# A minibinder against a phage tail tube protein

An asparagine on an exposed strand sits at the centre of this site on the phage tail tube protein from Hyphomicrobiales, with a 94-residue minibinder laid alongside it. All the complexes here are computer models, so the structures and binding outcomes are predictions, not measurements.

Target sequence: MDNKGGRVSISINGVNYSPREASVKISPTTVEMENGANGDGTGYSTVKPVLAAADISFDRGQTSGIKWDNAMLLADINVTVNEMDTGVSHLLTSARWSGRPELDTATGEITGLKVETDKYQAV

Starting binder: EENLDLTAELKIKGGKKVKVPARLKIFPRDDGKVLLNITLVDVPIKHKDEIEKYNLNNIPEMDKDSEEYLNLKIKGTDTLIVDGKPIEFEFVLQ

Backbone model:
């Protein structure tokens, strides 16, 4: 098997997903920059505090072991994203889901969810 | 923070035991607990007619005063989803 691209694994509350089952994008910073222009044409920047986040999609959401219901959205979760090649683990602990799941009934893919936390660590 | 290279004795539910490398990273917290980042390395899983290797991870919390933590007699379970099916493992760190 030569499928080693994207050697990242995800653990959600102790349930591990192979790269075939789920993918993730991490937003580790807790600020978002916004730029604008004043009425006189000069520029400005503002800093908006945001939560660290992970965008998670599931390739076969119906068989992921997750019930896609309102109760799952309210749960506290711990997410670990492990980069196998670097040995870096991204920890999003005491996190919450944000957004809502979008199920593609033709493919079974689940998208539209983020995990957000104020306790992000890279270790 | 403390990094330990250990082994884990791991059993697939209803299956045979296997030993794999384990990594333990310990993160003390101010609330009297420790966060244990446990990674089981190169766990062999039969998938179709091949053996594939997966790392399994869990991050349990324990009290600093617990005998399990103080004696490093850490047990647990992990689950891996492969092709939409859960595989459950029991493990003991050694």
């Amino acid at each position: 098997m030569d499928n080693k691209g994207g050697r990242v694994s995800i653990s959600i509350n102790g349930v591990n997903y192979s790269p075939r089952e789920a993918s993730v994008k991490i937003s580790p910073t807790t600020v978002e920059m916004e730029n604008g222009a004043n009425g006189d044409g000069t520029g400005y920047s503002t800093v908006k505090p945001v939560l660290a986040a992970a965008d998670i999609s599931f390739d076969r959401g119906q068989t992921s072991g997750i019930k896609w219901d309102n109760a799952m959205l309210l749960a506290d979760i711990n997410v670990t994203v492990n980069e196998m090649d670097t040995g870096v683990s991204h920890l999003l602990t005491s996190a919450r889901w944000s957004g809502r799941p979008e199920l593609d009934t033709a493919t079974g893919e689940i998208t539209g969810l983020k995990v957000e936390t104020d306790k992000y660590q890279a270790v | 923070e403390e990094n330990l290279d250990l082994t884990a004795e791991l059993k697939i539910k209803g299956g045979k035991k296997v030993k794999v490398p384990a990594r333990l990273k310990i993160f003390p917290r101010d609330d009297g607990k420790v966060l244990l980042n446990i990674t089981l390395v190169d766990v062999p899983i039969k998938h179709k007619d091949e053996i594939e290797k997966y790392n399994l991870n869990n991050i349990p919390e324990m009290d600093k005063d617990s005998e399990e933590y103080l004696n490093l007699k850490i047990k647990g379970t992990d689950t891996l989803i492969v092709d939409g099916k859960p595989i459950e493992f029991e493990f003991v760190l050694q």

That asparagine is the target's Asn16. The binder's Thr79 and Ile81 pair with its backbone, while Leu56 and Leu80 rest against it. Nearby, the binder's Glu52 forms a salt bridge with the target's Arg20. Each candidate carries mutations in the binder and is compared with the baseline, the best design so far.

## The paired strand and its flanking loops

With tyrosine in place of His47 and glutamate in place of Leu80, the binder is predicted to hold the target more loosely. His47 only grazes the target's Arg20, whereas Leu80 lies against the target's Asn16. The candidate has no reliable docked position. Trading a nonpolar contact for a charge may be costly, but the mutations cannot be separated.

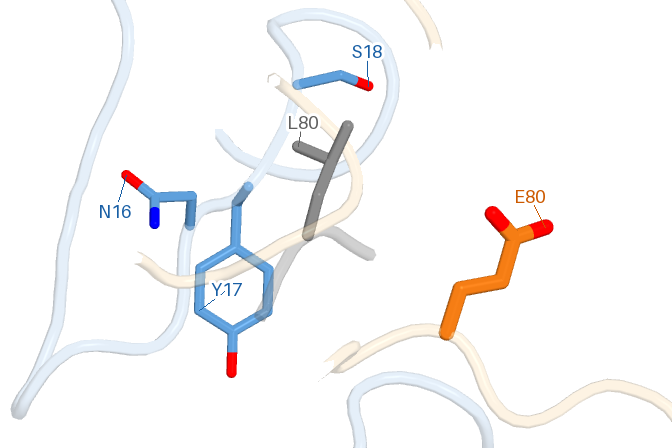
Glutamate in place of Leu80, overlaid on the baseline pose near target Asn16, Tyr17 and Ser18, with the old side chain gray, the new one orange and target residues blue. The close-ups each come from a single predicted structure, whose polar contacts are dashed; the text follows the consensus of the predictions, so the two can differ.

Leucine in place of Ile81 lowers binding, according to the model. Ile81 nestles against the target's Val15, Tyr17 and Glu21, and with leucine the binder's placement becomes uncertain. The two are isomers, so shape probably matters: isoleucine branches close to the backbone, which suits a strand.

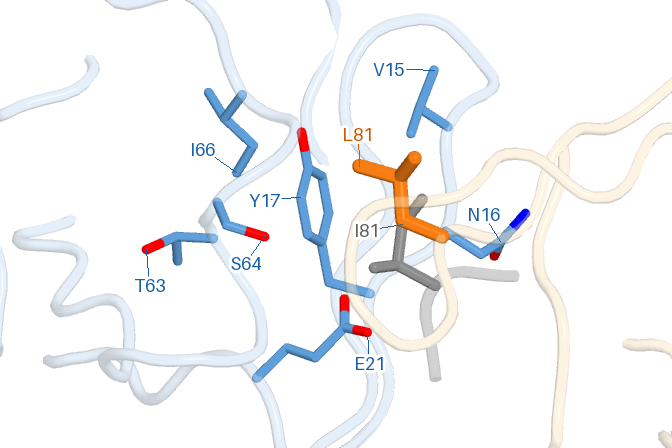
Leucine in place of Ile81, near target Val15, Asn16, Tyr17 and Glu21.

Isoleucine in place of Asn55 is predicted to be strongly destabilizing for binding. Asn55 sits in a loop against the target's Met84, and the candidate finds no dependable pose. A greasy side chain might seem a good partner for methionine, but loops often need backbone angles that asparagine adopts more easily than isoleucine.

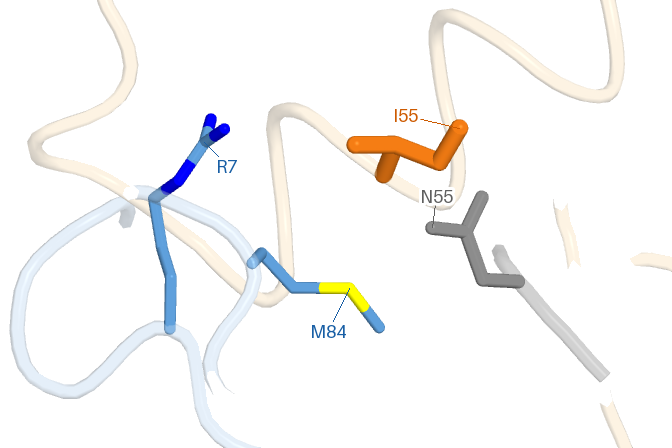
Isoleucine in place of Asn55, overlaid on the baseline pose near target Arg7 and Met84.

Once arginine stands in place of Leu80 and proline in place of Asp83, the modelled interaction is badly undermined. Leu80 leans on the target's Asn16, while Asp83 makes a salt bridge to the target's Arg60 and a backbone hydrogen bond to its Glu21. Proline has neither a charge nor an amide hydrogen, though with no trustworthy pose either mutation could be responsible.

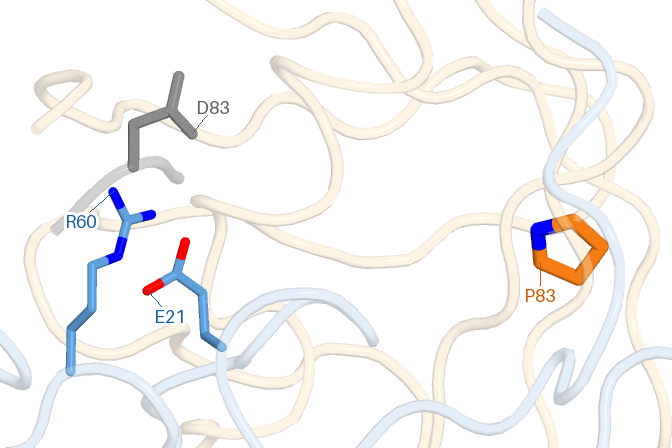
Proline in place of Asp83, overlaid on the baseline pose near target Glu21 and Arg60.

With leucine in place of Glu50 and tyrosine in place of Leu80, predicted binding is weaker, and the starting design remains the baseline. Glu50 has no lasting target contact, so suspicion falls on the bulkier ring beside the target's Asn16. The docking is unresolved, however, and an effect of Leu50 on the fold remains possible.

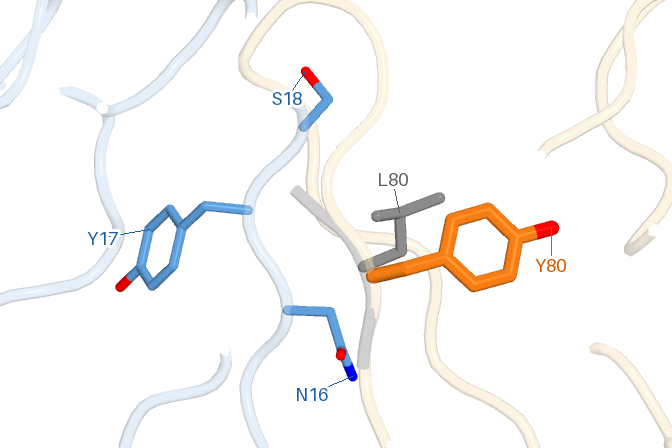
Tyrosine in place of Leu80, overlaid on the baseline pose near target Asn16, Tyr17 and Ser18.

## Across the target's sheet

Isoleucine in place of Asn37, with aspartate in place of Gly84, leaves modelled binding about level, and neither is kept. Ile37 settles against the target's Leu91, which Asn37 only skims, while Asp84 loses glycine's backbone hydrogen bond to the target's Glu21. The binder's Lys25 and Thr39 gain hydrogen bonds as its Asn57 loses contacts, so gains and losses may cancel.

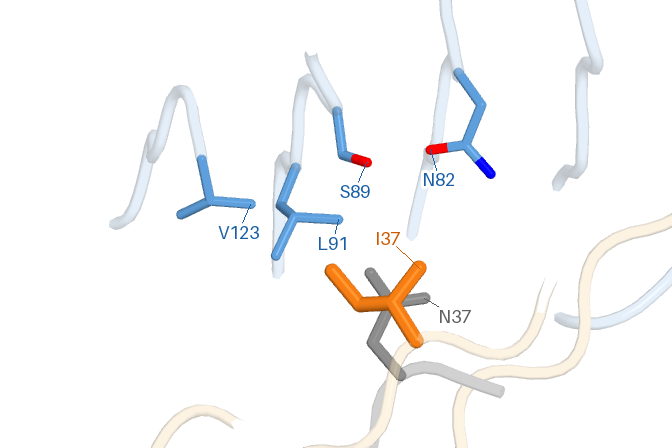
Isoleucine in place of Asn37, near target Asn82, Ser89, Leu91 and Val123.

Serine in place of Asn57 and asparagine in place of Asp78 are together predicted to stabilize binding, and this candidate becomes the baseline. Ser57 keeps the backbone hydrogen bonds to the target's Ser11 and Asn16, while its other hydrogen bond shifts from the target's Thr80 to Asn82. The binder's Asn78 bonds to the target's Asn16, which aspartate scarcely reaches. Small, neutral polar groups seem to suit this uncharged patch, though the credit cannot be divided.

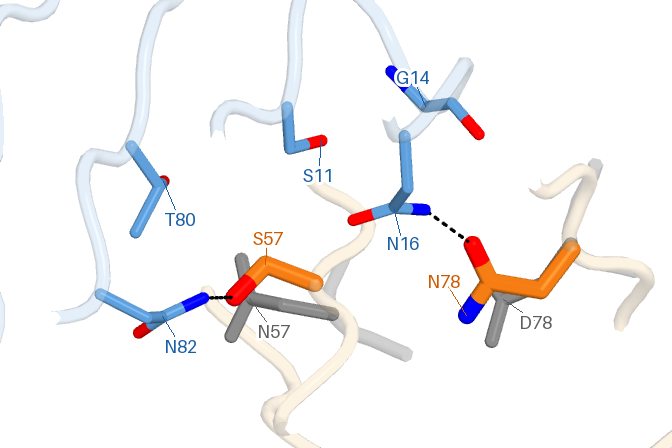
Serine in place of Asn57 and asparagine in place of Asp78, near target Ser11, Gly14, Asn16, Thr80 and Asn82.

Once leucine is put in place of Asn37, the predicted interaction is essentially preserved, and the baseline stands. Asn37 now hydrogen-bonds to the target's Thr80 and rests on its Leu91; leucine retains only the Leu91 contact. The binder's Phe27 gains contact with the target's Val123, but other contacts lapse. Extra hydrophobicity here apparently buys nothing overall.

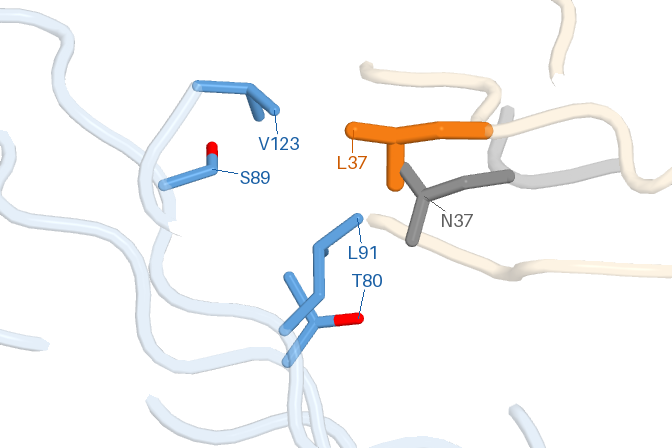
Leucine in place of Asn37, near target Thr80, Ser89, Leu91 and Val123.

## The edges of the site

With alanine in place of Val82 and glutamate in place of Asp83, the binder is expected to bind much as the baseline does, and both mutations are set aside. Either residue at the binder's position 82 only brushes the target's Ser18 and Glu21. Glu83 keeps the backbone hydrogen bond to Glu21 and loses one to the target's Arg60, but no longer holds its charge close to Glu21, plausibly an even trade.

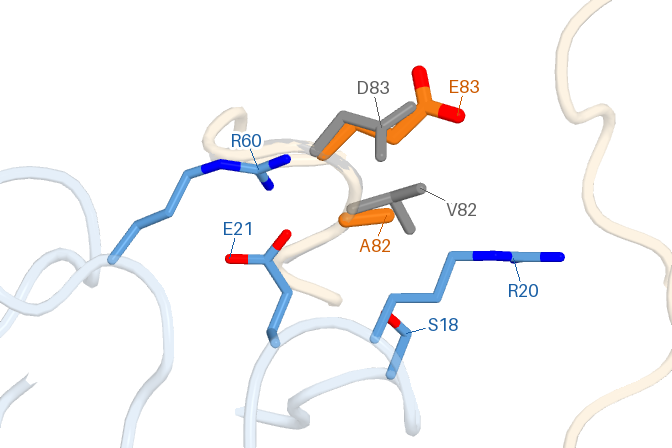
Alanine in place of Val82 and glutamate in place of Asp83, near target Ser18, Arg20, Glu21 and Arg60.

Serine in place of Asn37 raises binding in the model and is carried forward. It gives up the hydrogen bond to the target's Thr80 and most of the contact with Leu91. Elsewhere, the binder's Asn58 and Thr79 gain hydrogen bonds to the backbone of the target's Gly14. Since neither isoleucine nor leucine brought a gain, a smaller side chain may let the binder seat better.

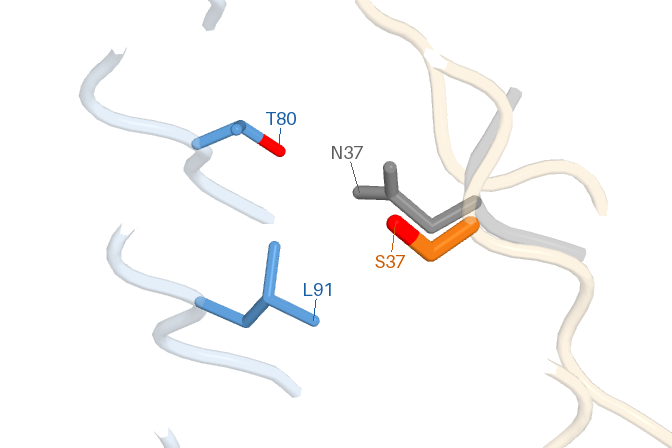
Serine in place of Asn37, near target Thr80 and Leu91.

Valine in place of Ile59 is computed to be neutral for binding and is not adopted. Isoleucine reaches the target's Asn78 and Thr93, whereas the shorter valine reaches only Asn78. This loop's contact with Thr93 therefore seems to contribute little.

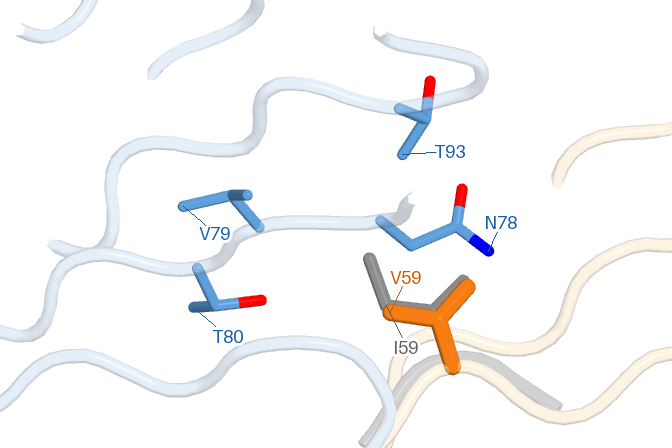
Valine in place of Ile59, near target Asn78, Val79, Thr80 and Thr93.

Once serine is in place of Glu1 and glutamine in place of Arg29, the predicted interaction is strengthened, giving a new baseline. Glu1 hydrogen-bonds to the target's Gln121, but Ser1 has no steady partner, and neither residue at position 29 has one. Both mutations remove a charge from a loop; the contacts do not explain the gain.

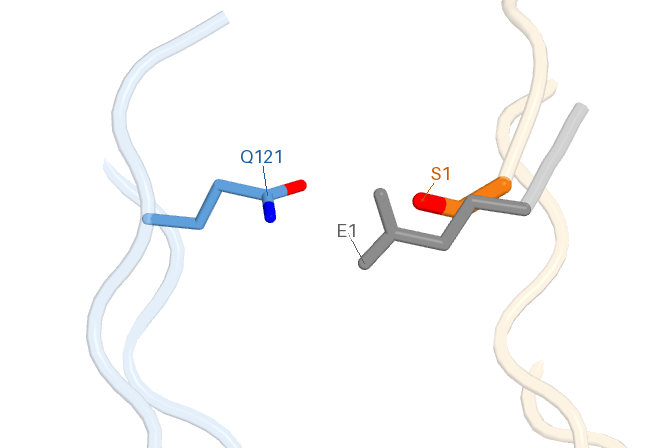
Serine in place of Glu1, near target Gln121.

## Around the target's Gly14 and Leu91

With isoleucine in place of Thr39 and threonine in place of the binder's Asn78, the design is predicted to bind more tightly, and both mutations are kept. Thr78 retains the hydrogen bond to the target's Asn16 and adds one to its Gly14 backbone, although the binder's Ile81 loses a backbone bond to the target's Ser18. Ile39 remains at the fringe of the target's Asn82, Ser89 and now Val123. Threonine, a good strand former with a hydroxyl, is the likelier contributor, but it is not tested alone.

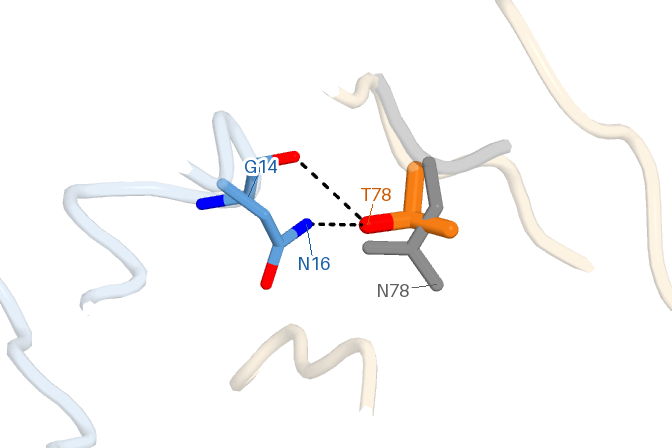
Threonine in place of Asn78, near target Gly14 and Asn16.

Isoleucine in place of Phe27, with asparagine back in place of Thr78, makes modelled binding fall sharply. The phenyl ring covers the target's Leu91 and Gln121, which isoleucine hardly reaches. Asn78 makes neither of threonine's hydrogen bonds, and the binder's Tyr54 and Asn55 lose contact with the target's Met84. Earlier baselines tolerate Asn78, which points toward the missing ring without proving it responsible.

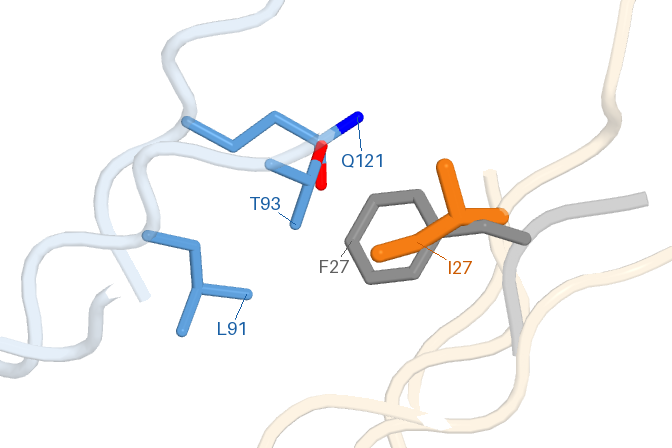
Isoleucine in place of Phe27, near target Leu91, Thr93 and Gln121.

## The surface around the target's Asn16

Tryptophan in place of Tyr54 and aspartate in place of Asn55 are predicted to be severely destabilizing for binding. In the baseline, Tyr54 lies against the target's Ser18 and Met84 and hydrogen-bonds to Arg20, while Asn55 touches the target's Asn82 and Met84 and makes a backbone bond to Ser9. The candidate cannot be placed with confidence. A larger ring without the hydroxyl, or a charge beside methionine, could each be the cause.

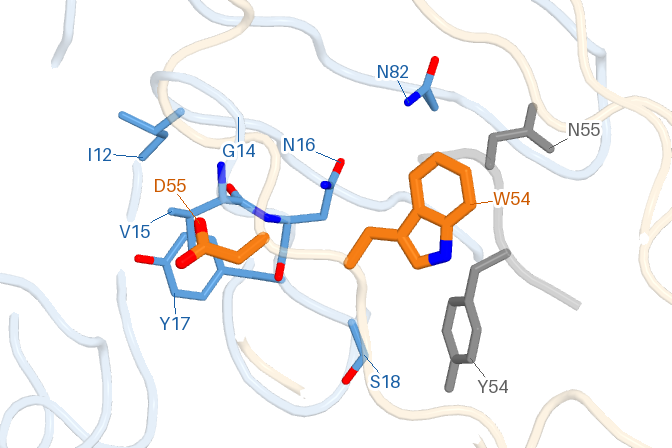
Tryptophan in place of Tyr54 and aspartate in place of Asn55, overlaid on the baseline pose with target Asn16, Tyr17, Ser18 and Asn82.

Once proline is in place of Leu35 and aspartate in place of Leu80, the computed interaction is greatly weakened. The leucines rest on the target's Thr93 and Asn16, respectively, and no convincing pose survives their replacement. Both residues sit in strands, which proline tends to break and aspartate suits poorly, so the fold itself may suffer.

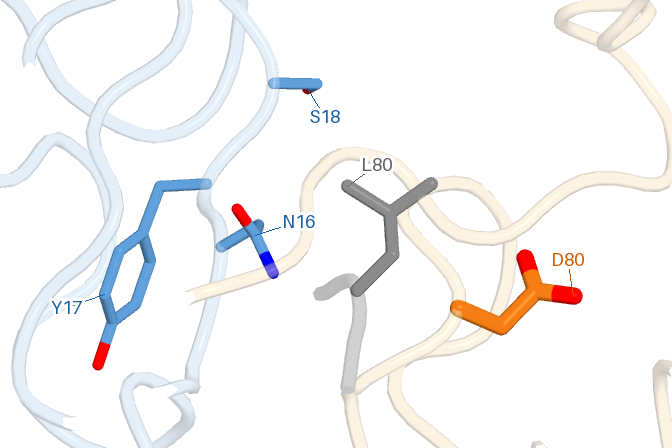
Aspartate in place of Leu80, overlaid on the baseline pose near target Asn16, Tyr17 and Ser18.

With glutamate in place of Ser57 and phenylalanine in place of Leu80, the binder is predicted to bind far more loosely. Glu57 loses serine's hydrogen bonds to the target's Ser11 and Asn82. Phe80 still touches the target's Asn16 and adds Ser18, but the binder's His47 loses its hydrogen bond to the target's Arg20. A long acid may fit poorly where serine sits, though the ring could also disturb its neighbours.

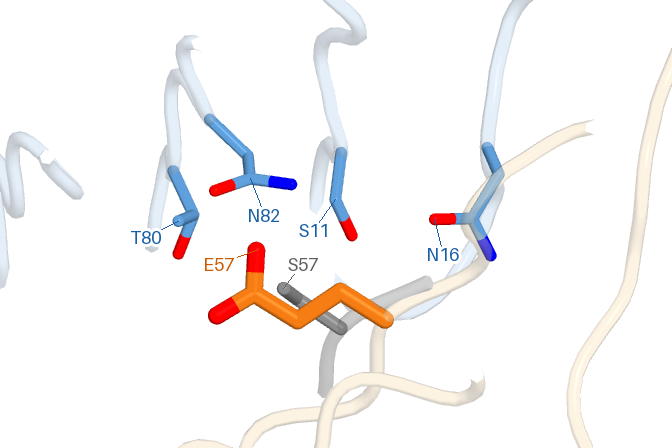
Glutamate in place of Ser57, near target Ser11, Asn16, Thr80 and Asn82.

## What the target asks of a binder

The best design is the baseline carrying Ser1, Gln29, Ser37, Ile39, Ser57 and Thr78. Its modelled interface is confident, and it is predicted to bind far better than the start.

Final binder: SENLDLTAELKIKGGKKVKVPARLKIFPQDDGKVLLSIILVDVPIKHKDEIEKYNLSNIPEMDKDSEEYLNLKIKGTTTLIVDGKPIEFEFVLQ

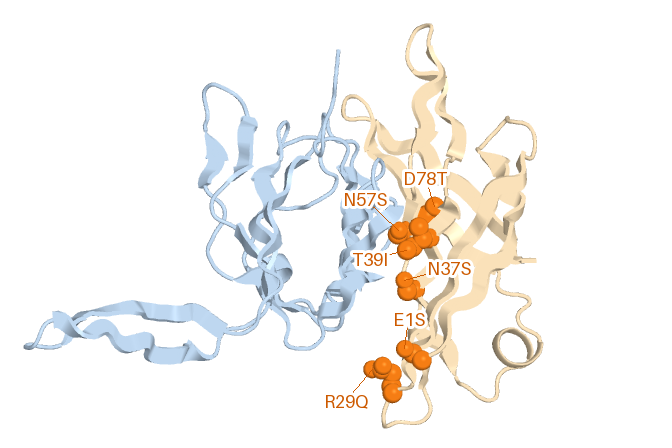
The whole final complex, with the target pale blue, the binder pale orange and side chains that differ from the start as orange spheres.

The predictions favor a binder strand paired with the target's backbone from Gly14 to Asn16, with threonine at binder position 78 offering hydrogen bonds and isoleucine at 81 fitting against the target's Val15 and Tyr17. Leucine is the safest choice at binder position 80: every charged or aromatic replacement fares worse, although each comes with a second mutation.

Across the sheet, the models prefer small polar side chains at binder positions 37 and 57. They also favor keeping the binder's Phe27 over the target's Leu91, its Tyr54 and Asn55 beside the target's Met84, and its His47, Glu52 and Tyr54 around the target's Arg20. Binder positions 59 and 82 tolerate modest trimming.

The predictions argue against leucine at binder position 81 and isoleucine at 55. Less certainly, because the mutations come in pairs, they argue against acids at 55 or 57 and proline at 35 or 83. Overall, they favor side chains that fit closely and preserve the backbone pairing over added bulk or hydrophobicity.